Side-chain replacements in a nanobody directed at a DUF4783 domain-containing protein

The target, a DUF4783 domain-containing protein from Aquiflexum gelatinilyticum, has the sequence MKNLPFLFVFLFAIIWFSEANEVRNNTLTINDVFTYFRSGSSKEIARYFDQTVLLNINGKNGDYSKSQAEYILRDFFLKYPPLDFNVLHQAGSPGPTIFYVGSYQSKGEQFRVLIKGNSKSEVLRIFSIDIIKTKI

The starting binder, a nanobody (VHH), has the sequence EVQLQASGGGLVQPGGSLRLSCAASGISSEFLLTSWYRQAPGKQREVVATIDFSGDTYYQDSVEGRFTISRDMAKNTVYLQMNSLKPEDTAVYFCNALDLDSDGVEYWGQGTQVTVSS

Co-folded model of the target and the binder:
């Protein structure tokens, strides 16, 4: 056990590296959300939800709990598996709200996605998602 | 050619009201994100109010409860009703539209001056 102190120092460095990566990832949270849209990962997207989320999916809207919103988004991804998701704009918004606009492509269908988050902290909290089928 | 035409600015006393209009021509998209911006002398342009394509509205804290953004889909016109105006609301007001059907093309209107003073 001569190298136990060195092993503990290495483990502490790994822990601090993970903590630093977590902080950096939280600062870049919206890019992770875009990645999760591309993969249809509703569970991962839901980690960024506020306590309640306003969803408007193809004109069906409601105010949902975090867990209800996760399941609704999961059903959307099952029905419309993602082929691609591209961010078109971060639109200007008043106050602490941030708008992100994306294009969601699924087999023969295209959707516009508006993600609304709170930017008061460095951690994005998503409180609304609109998904509207485009006419093209 | 796409054009945004903002109008309705003017000189008003504190506590007065104005209604700004932003008429769009050449845009037939149902997927507009429309905002009112303002720029006071020597300051950066800031977003005051936004209406999304679902009709949800968002306001800067300093104008919430006093300003109301609304949309007339038939006229392709967005309004900003400004009530209880204060001297600090003095600015050039601009409308902006983001057309999501055109790969997120953004359009700006010419500004309209709002002056609030006695």
């Amino acid at each position: 056990m001569k190298n136990l102190p060195f092993l503990f120092v290495f483990l502490f460095a790994i822990i601090w590296f993970s903590e630093a990566n977590e902080v950096r990832n939280n600062t870049l949270t919206i890019n992770d959300v875009f990645t999760y849209f591309r993969s249809g990962s509703s569970k991962e997207i839901a980690r960024y939800f506020d306590q309640t989320v306003l969803l408007n999916i193809n004109g069906k809207n409601g105010d949902y709990s975090k867990s209800q919103a996760e399941y609704i988004l999961r059903d959307f991804f099952l029905k419309y598996p993602p082929l691609d998701f591209n961010v078109l704009h971060q639109a200007g918004s008043p106050g602490p709200t941030i708008f992100y606009v994306g294009s969601y492509q699924s087999k023969g269908e295209q959707f516009r996605v508006l993600i609304k988050g709170n930017s008061k902290s460095e951690v994005l909290r998503i409180f609304s998602i609109d998904i509207i089928k485009t006419k093209i | 050619e796409v054009q945004l035409q903002a109008s309705g600015g003017g000189l008003v006393q504190p506590g007065g009201s104005l209604r700004l209009s932003c008429a769009a021509s050449g845009i037939s998209s149902e997927f507009l994100l429309t905002s009112w911006y303002r720029q006071a002398p020597g300051k950066q342009r800031e977003v005051v109010a936004t209406i999304d394509f679902s009709g949800d509205t968002y306001y800067q804290d300093s104008v919430e409860g006093r300003f109301t953004i609304s949309r007339d889909m038939a006229k392709n016109t967005v309004y900003l009703q400004m009530n209880s105006l204060k001297p600090e609301d003095t600015a050039v007001y601009f409308c902006n539209a983001l057309d999501l059907d055109s790969d997120g093309v953004e359009y700006w209107g010419q500004g309209t001056q709002v002056t609030v003073s006695s």

The site spans several strands of the target and their adjoining loops. Numbering is sequential along each chain, with no antibody scheme, and residues belong to the binder unless marked as the target's. Target F99, V101, L114 and I132 offer a hydrophobic surface, accompanied by the polar side chains of target N56, H89, R112, K116 and D130. The loops contribute target A91 to P94, T134 and K135. All three binder CDRs take part, and framework V47 rests against target G92, S93 and P94.

All structures and binding changes described here are computed predictions, not experimental observations. Each step alters the parent sequence, meaning the best design so far, and is judged against it.

1. S54G+L98H+D103Y replaces a serine hydrogen-bonded to target N56 and D130, a leucine lying against target H89, and an aspartate that grazes target L88 and R112. The variant ranks far worse and is discarded. It has no reliable modelled pose, so lost serine hydrogen bonds are only one possible cause.

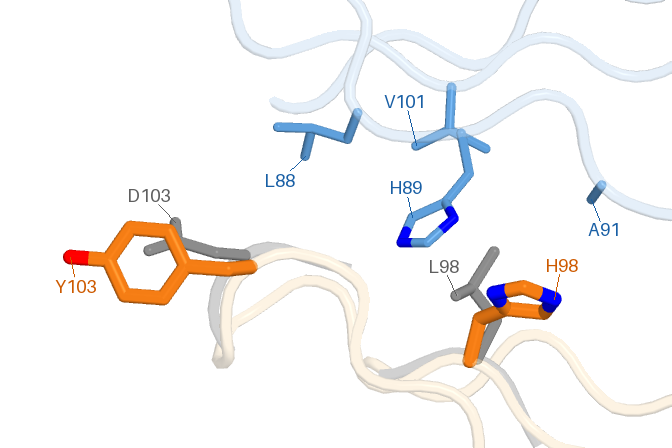
L98H+D103Y overlaid on the parent pose near target L88, H89, A91 and V101, with old side chains gray, new ones orange and target residues blue. In every panel, a dashed line is a polar contact in that particular model; some don't hold up in repeat predictions, and the text doesn't count them.

2. F31S+L33I changes two CDR1 residues that contact target I132 and F99, respectively. Predicted binding is weaker, and the starting sequence stays. The complex cannot be modelled with confidence; either removing the aromatic ring or moving the leucine's branch point could impair hydrophobic packing.

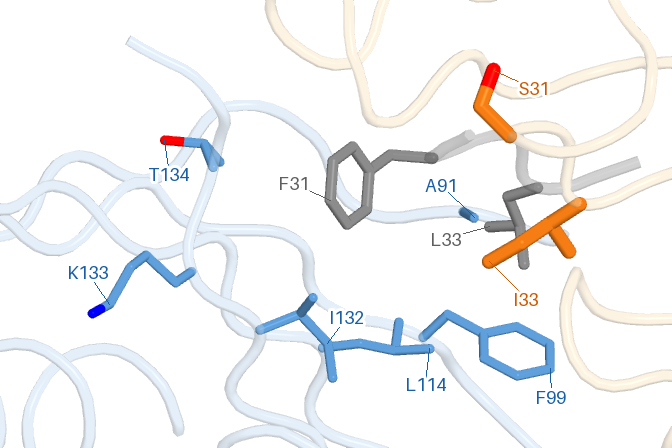
F31S+L33I near target F99, L114 and I132.

3. In Y58S+D99E+D101E, the outgoing tyrosine contacts target P94, F99 and F127 and hydrogen-bonds to target K116. D99 has no steady partner, and D101 only brushes target R112, T134 and I136. The predicted effect is strongly positive, and this becomes the parent sequence. S58 hydrogen-bonds to target T97 while still touching target F99, and E99 grazes target R112. E101 meets target T134 and bonds to the backbone of target K135, plausibly through its extra reach, although no replacement is tested alone. Elsewhere, L32 and L98 take over from L100 at target V101, E106 bonds to target H89, and F31 leaves target I132.

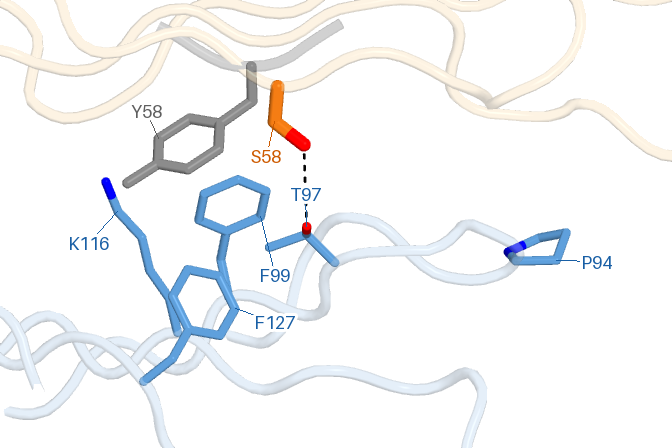
Y58S among target P94, T97, F99, K116 and F127.

4. S58E+E99K exchanges the serine contacting target T97 and F99 and the glutamate grazing target R112. The result is a better predicted binder, and both replacements are carried forward. E58 lies against target P94, F99 and F127, whereas K99 has no steady partner. S54 and D56 settle against target N56 and L54, respectively. Broader packing at 58 may help, as may removing an acid from the very acidic CDR3.

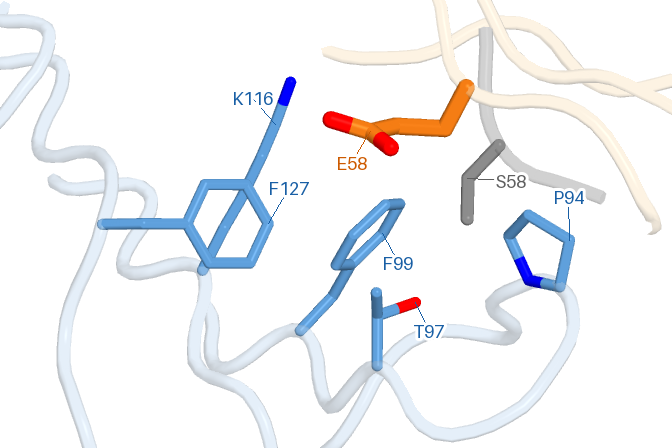
S58E beside target P94, T97, F99 and F127.

5. E58I+E101H replaces two glutamates, the first against target P94, F99 and F127, the second engaging target T134 and K135. The pair is predicted to weaken binding greatly and is dropped. No dependable pose emerges, but histidine may be unable to reproduce the glutamate's bond to the target backbone.

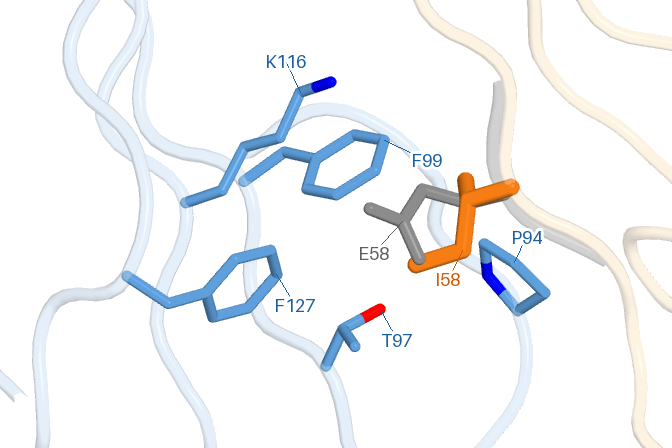
E58I overlaid on the parent pose near target P94, F99 and F127.

6. D56M+Y59M+G104Y alters an aspartate beside target L54 and D130, a tyrosine skimming target P94, and a glycine whose backbone bonds to target H89. It ranks far worse, leaving the parent sequence in place. M56 still meets target L54, and M59 still skims target P94, but Y104 has no steady contact. Any relief of repulsion from target D130 seems outweighed, perhaps because tyrosine disfavors the glycine's backbone conformation.

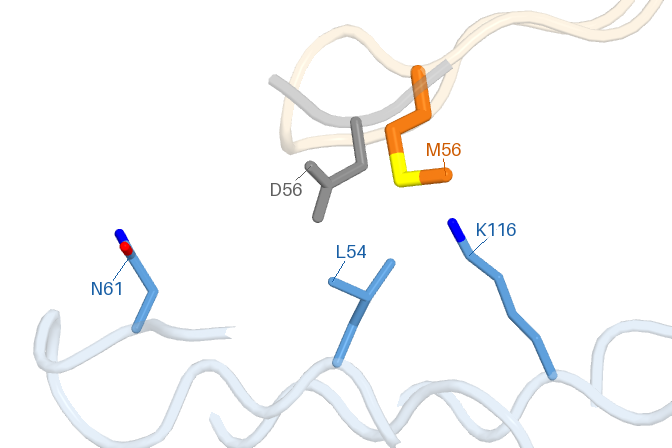
D56M with target L54, N61 and K116.

7. Before L32A+L33I+D56R, L32 covers target V101, R112 and L114, L33 meets target F99, and D56 touches target L54 near target D130. Predicted binding is much weaker, and none is kept. The pose is uncertain. Arginine might complement the target's acid, but alanine would give up much of L32's hydrophobic contact.

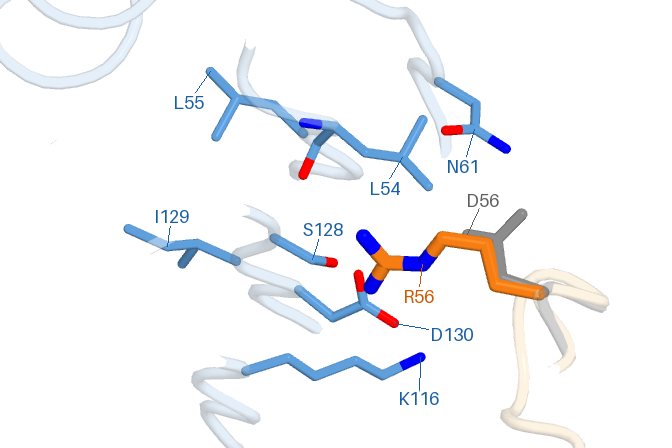
D56R overlaid on the parent pose near target L54, K116 and D130.

8. S35N+T50R+Y59F involves a serine without a steady partner, a threonine against target F99, and a tyrosine at the edge of target P94. This much poorer predicted binder is set aside. It cannot be placed reliably, though a long, charged arginine would plausibly fit badly where threonine meets the aromatic ring.

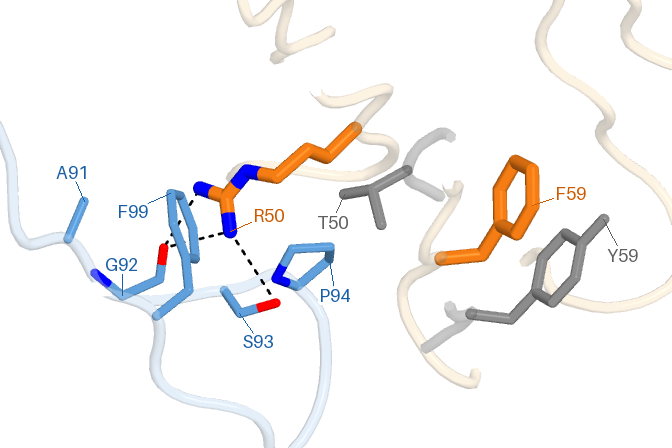
T50R+Y59F beside target A91 to P94 and F99.

9. T50L+E58I+E101D changes two CDR2 residues that share target F99, together with the glutamate bonded to target K135. The predicted effect is strongly negative, so the parent sequence stands. Without a trustworthy pose, crowding around target F99 and shortened reach at 101 remain competing explanations.

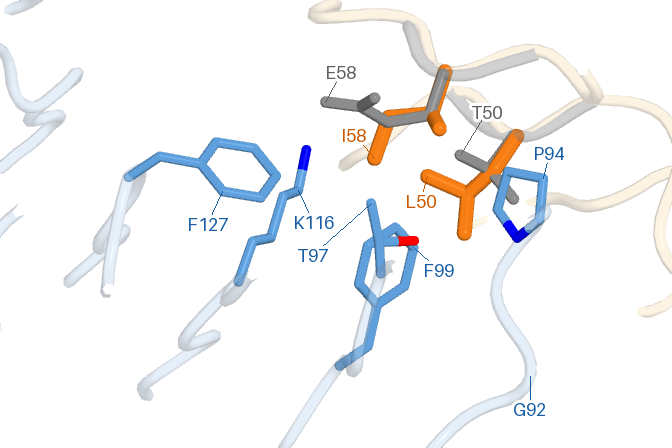
T50L+E58I overlaid on the parent pose near target P94, F99 and F127.

10. In D52G+G104E, the original aspartate touches target L114 and forms a salt bridge with target K116, close to target D130; the glycine's backbone bonds to target H89. The variant ranks far worse and is not retained. Its pose is unresolved, but glycine at 52 cannot form the salt bridge, and glutamate at 104 may constrain the loop.

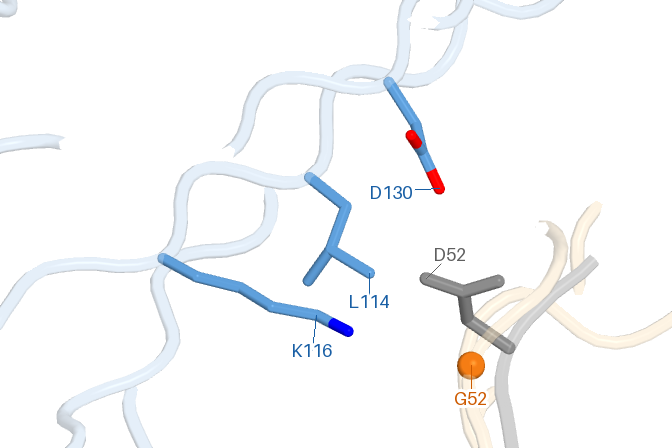
D52G with target L114, K116 and D130.

11. L32P+F53N+S102A replaces the leucine over target V101, R112 and L114, the phenylalanine against target I132, and a serine whose backbone bonds to target R112. Together they are predicted to weaken binding sharply and are rejected. The pose shifts: P32 retains only target L114, N53 hydrogen-bonds to target K116 and D130, and T50 leaves target F99, while A102 preserves the backbone bond. The new polar contacts apparently do not repay the lost hydrophobic packing.

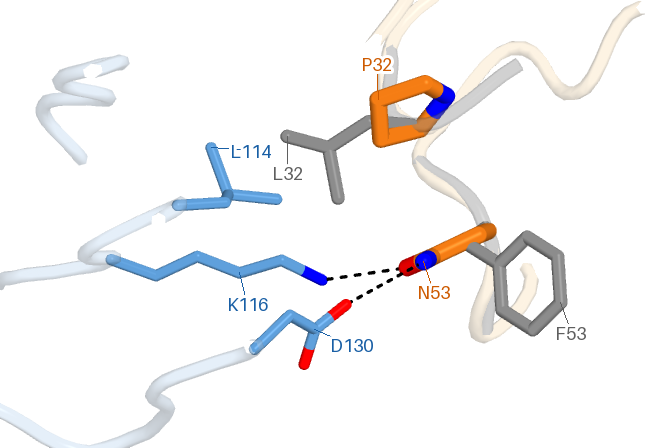
L32P+F53N near target L114, K116 and D130, with the parent overlaid on the variant's pose.

12. T50V+E106Q makes two replacements of similar size, at residues that touch target F99 and hydrogen-bond to target H89, respectively. Predicted binding is far weaker, and the parent sequence is unchanged. No reliable structure explains this; with shape nearly conserved, the threonine's hydroxyl or the glutamate's charge may matter.

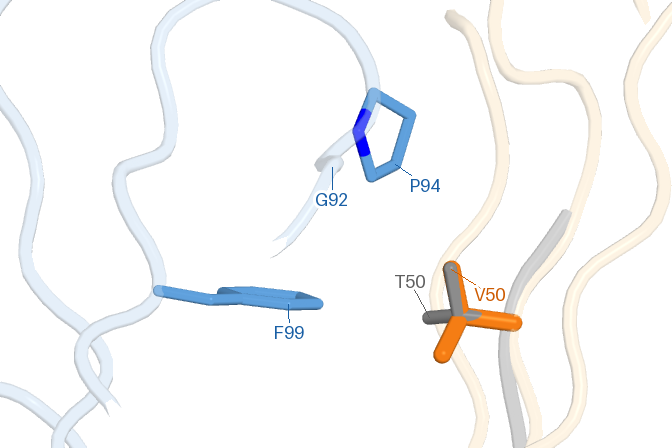
T50V overlaid on the parent pose near target G92, P94 and F99.

13. S54T+L98F+L100M acts on the serine against target N56, the leucine on target H89 and V101, and the leucine spanning target R112, I132 and T134. The variant is a far poorer predicted binder and is discarded. F98 adds target A91 to its contacts, but T54 has no steady partner and M100 keeps only target I132. These losses probably outweigh the ring's added contact.

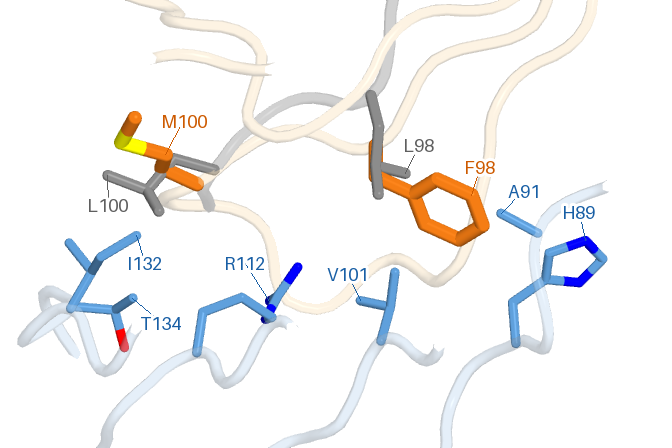
L98F+L100M among target H89, A91, V101, R112, I132 and T134.

14. F53T+E101K+D103E replaces the ring on target I132, the glutamate at target T134 and K135, and an aspartate brushing target L88 and R112. The predicted effect is large and negative, and nothing is carried forward. The binding geometry is uncertain, but losing the ring or bringing lysine near target R112 and K135 could each be costly.

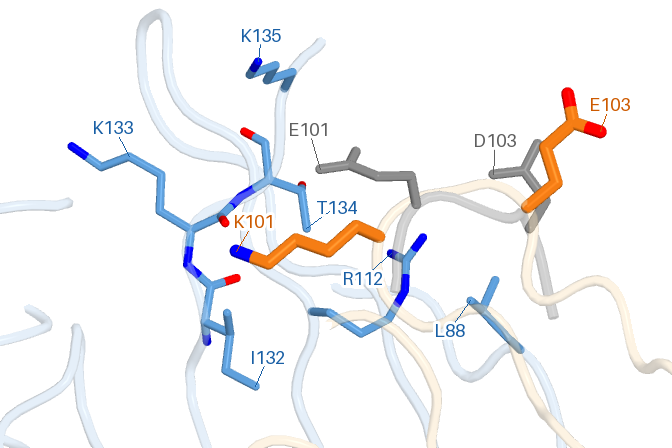
E101K+D103E overlaid on the parent pose near target L88, R112, T134 and K135.

15. T50F+D103W+G104N enlarges the threonine at target F99, the aspartate skimming target L88 and R112, and the glycine bonded to target H89. It ranks far worse than the parent sequence, which is retained. Crowding is a reasonable guess, with no dependable pose to confirm it.

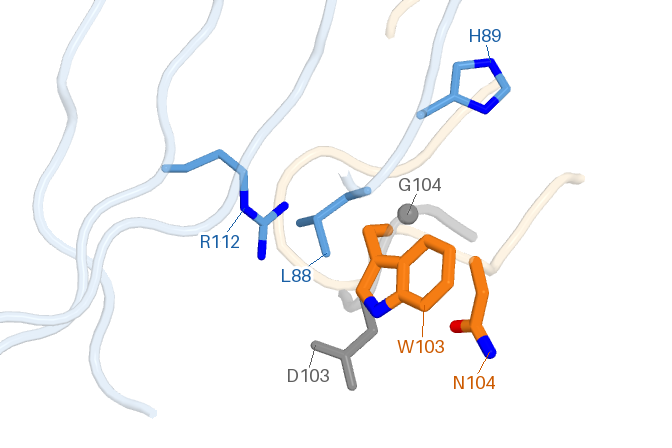
D103W+G104N beside target L88, H89 and R112.

16. E58S+L98E+S102G changes the glutamate against target P94, F99 and F127, the leucine on target H89 and V101, and the serine bonded through its backbone to target R112. Predicted binding is stronger, giving a new parent sequence. S58 touches only target P94, E98 hydrogen-bonds to target H89, and G102 keeps the backbone bond. A polar partner for the histidine and a more flexible loop may compensate for reduced packing, but their contributions cannot be separated.

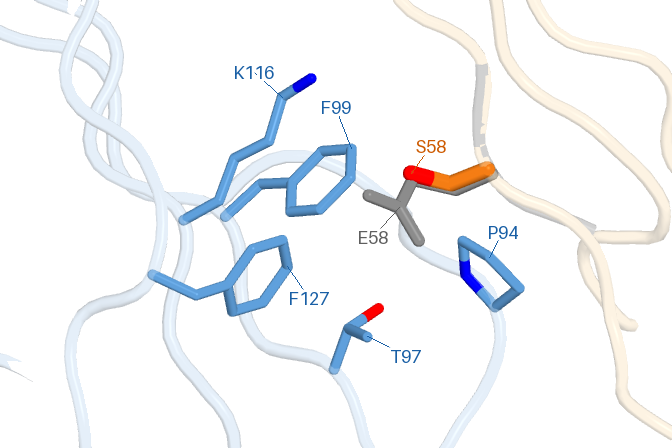
E58S near target P94, T97, F99 and F127.

17. E98L+E101D+G102S restores three starting residues, at positions now hydrogen-bonded to target H89, K135 and R112, respectively. This is predicted to weaken binding greatly and is not adopted. L98 again meets target H89 and V101, and S102 keeps the backbone bond, but D101 only grazes target R112, T134 and K135. Since L98 and S102 are tolerated in steps 3 and 4, the shorter acid is a likely contributor, alongside the lost bond at 98.

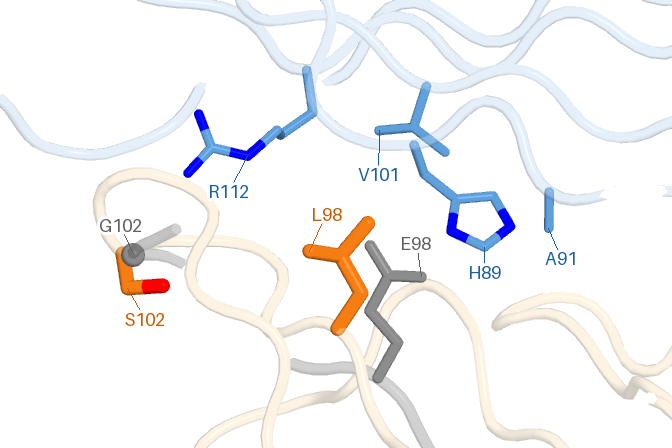
E98L+G102S with target H89, A91, V101 and R112.

18. E98K+E101Y+G104R replaces the glutamates bonded to target H89 and K135, and a glycine now only brushing target H89 and R112. The variant ranks far worse and is dropped. It cannot be positioned confidently, but removing two acids and adding two bases probably suits this basic part of the target poorly.

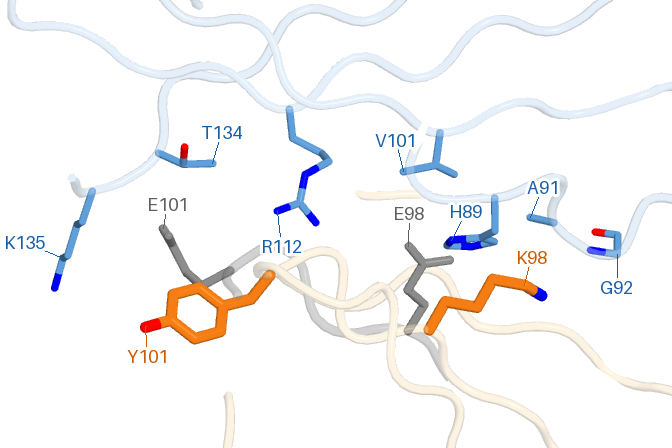
E98K+E101Y overlaid on the parent pose near target H89, R112, T134 and K135.

The best design comes from step 16. It carries Y58S+L98E+D99K+D101E+S102G, ranks far better than the start, and has a confidently predicted interface. Its sequence is EVQLQASGGGLVQPGGSLRLSCAASGISSEFLLTSWYRQAPGKQREVVATIDFSGDTSYQDSVEGRFTISRDMAKNTVYLQMNSLKPEDTAVYFCNAEKLEGDGVEYWGQGTQVTVSS

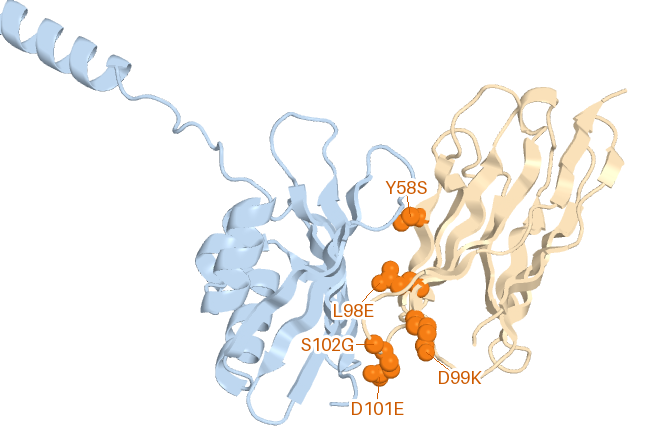
The final complex, with the target pale blue, the binder pale orange and side chains that differ from the start as orange spheres.

The predictions favor a binder that covers the target's hydrophobic strand surface: L32 on target V101 and L114, L33 and a small threonine at 50 on target F99, and F53 and L100 on target I132, with V47 against the loop at target G92 to P94. Around this they favor short polar residues in CDR2, with D52 pairing with target K116 and S54 bonding to target D130. Position 58 accepts serine or glutamate. In CDR3 they favor glutamate at 101 to reach the backbone of target K135, and glutamate at 98 facing target H89, while the backbone at 100 and 102 engages target R112.

The predictions disfavor trimming L32, D52 or F53, replacing T50 or G104, placing isoleucine at 33 or 58, and exchanging E101 for a shorter, aromatic or basic residue. Because every step combines replacements, these preferences are inferred from combinations and are not established for any single residue.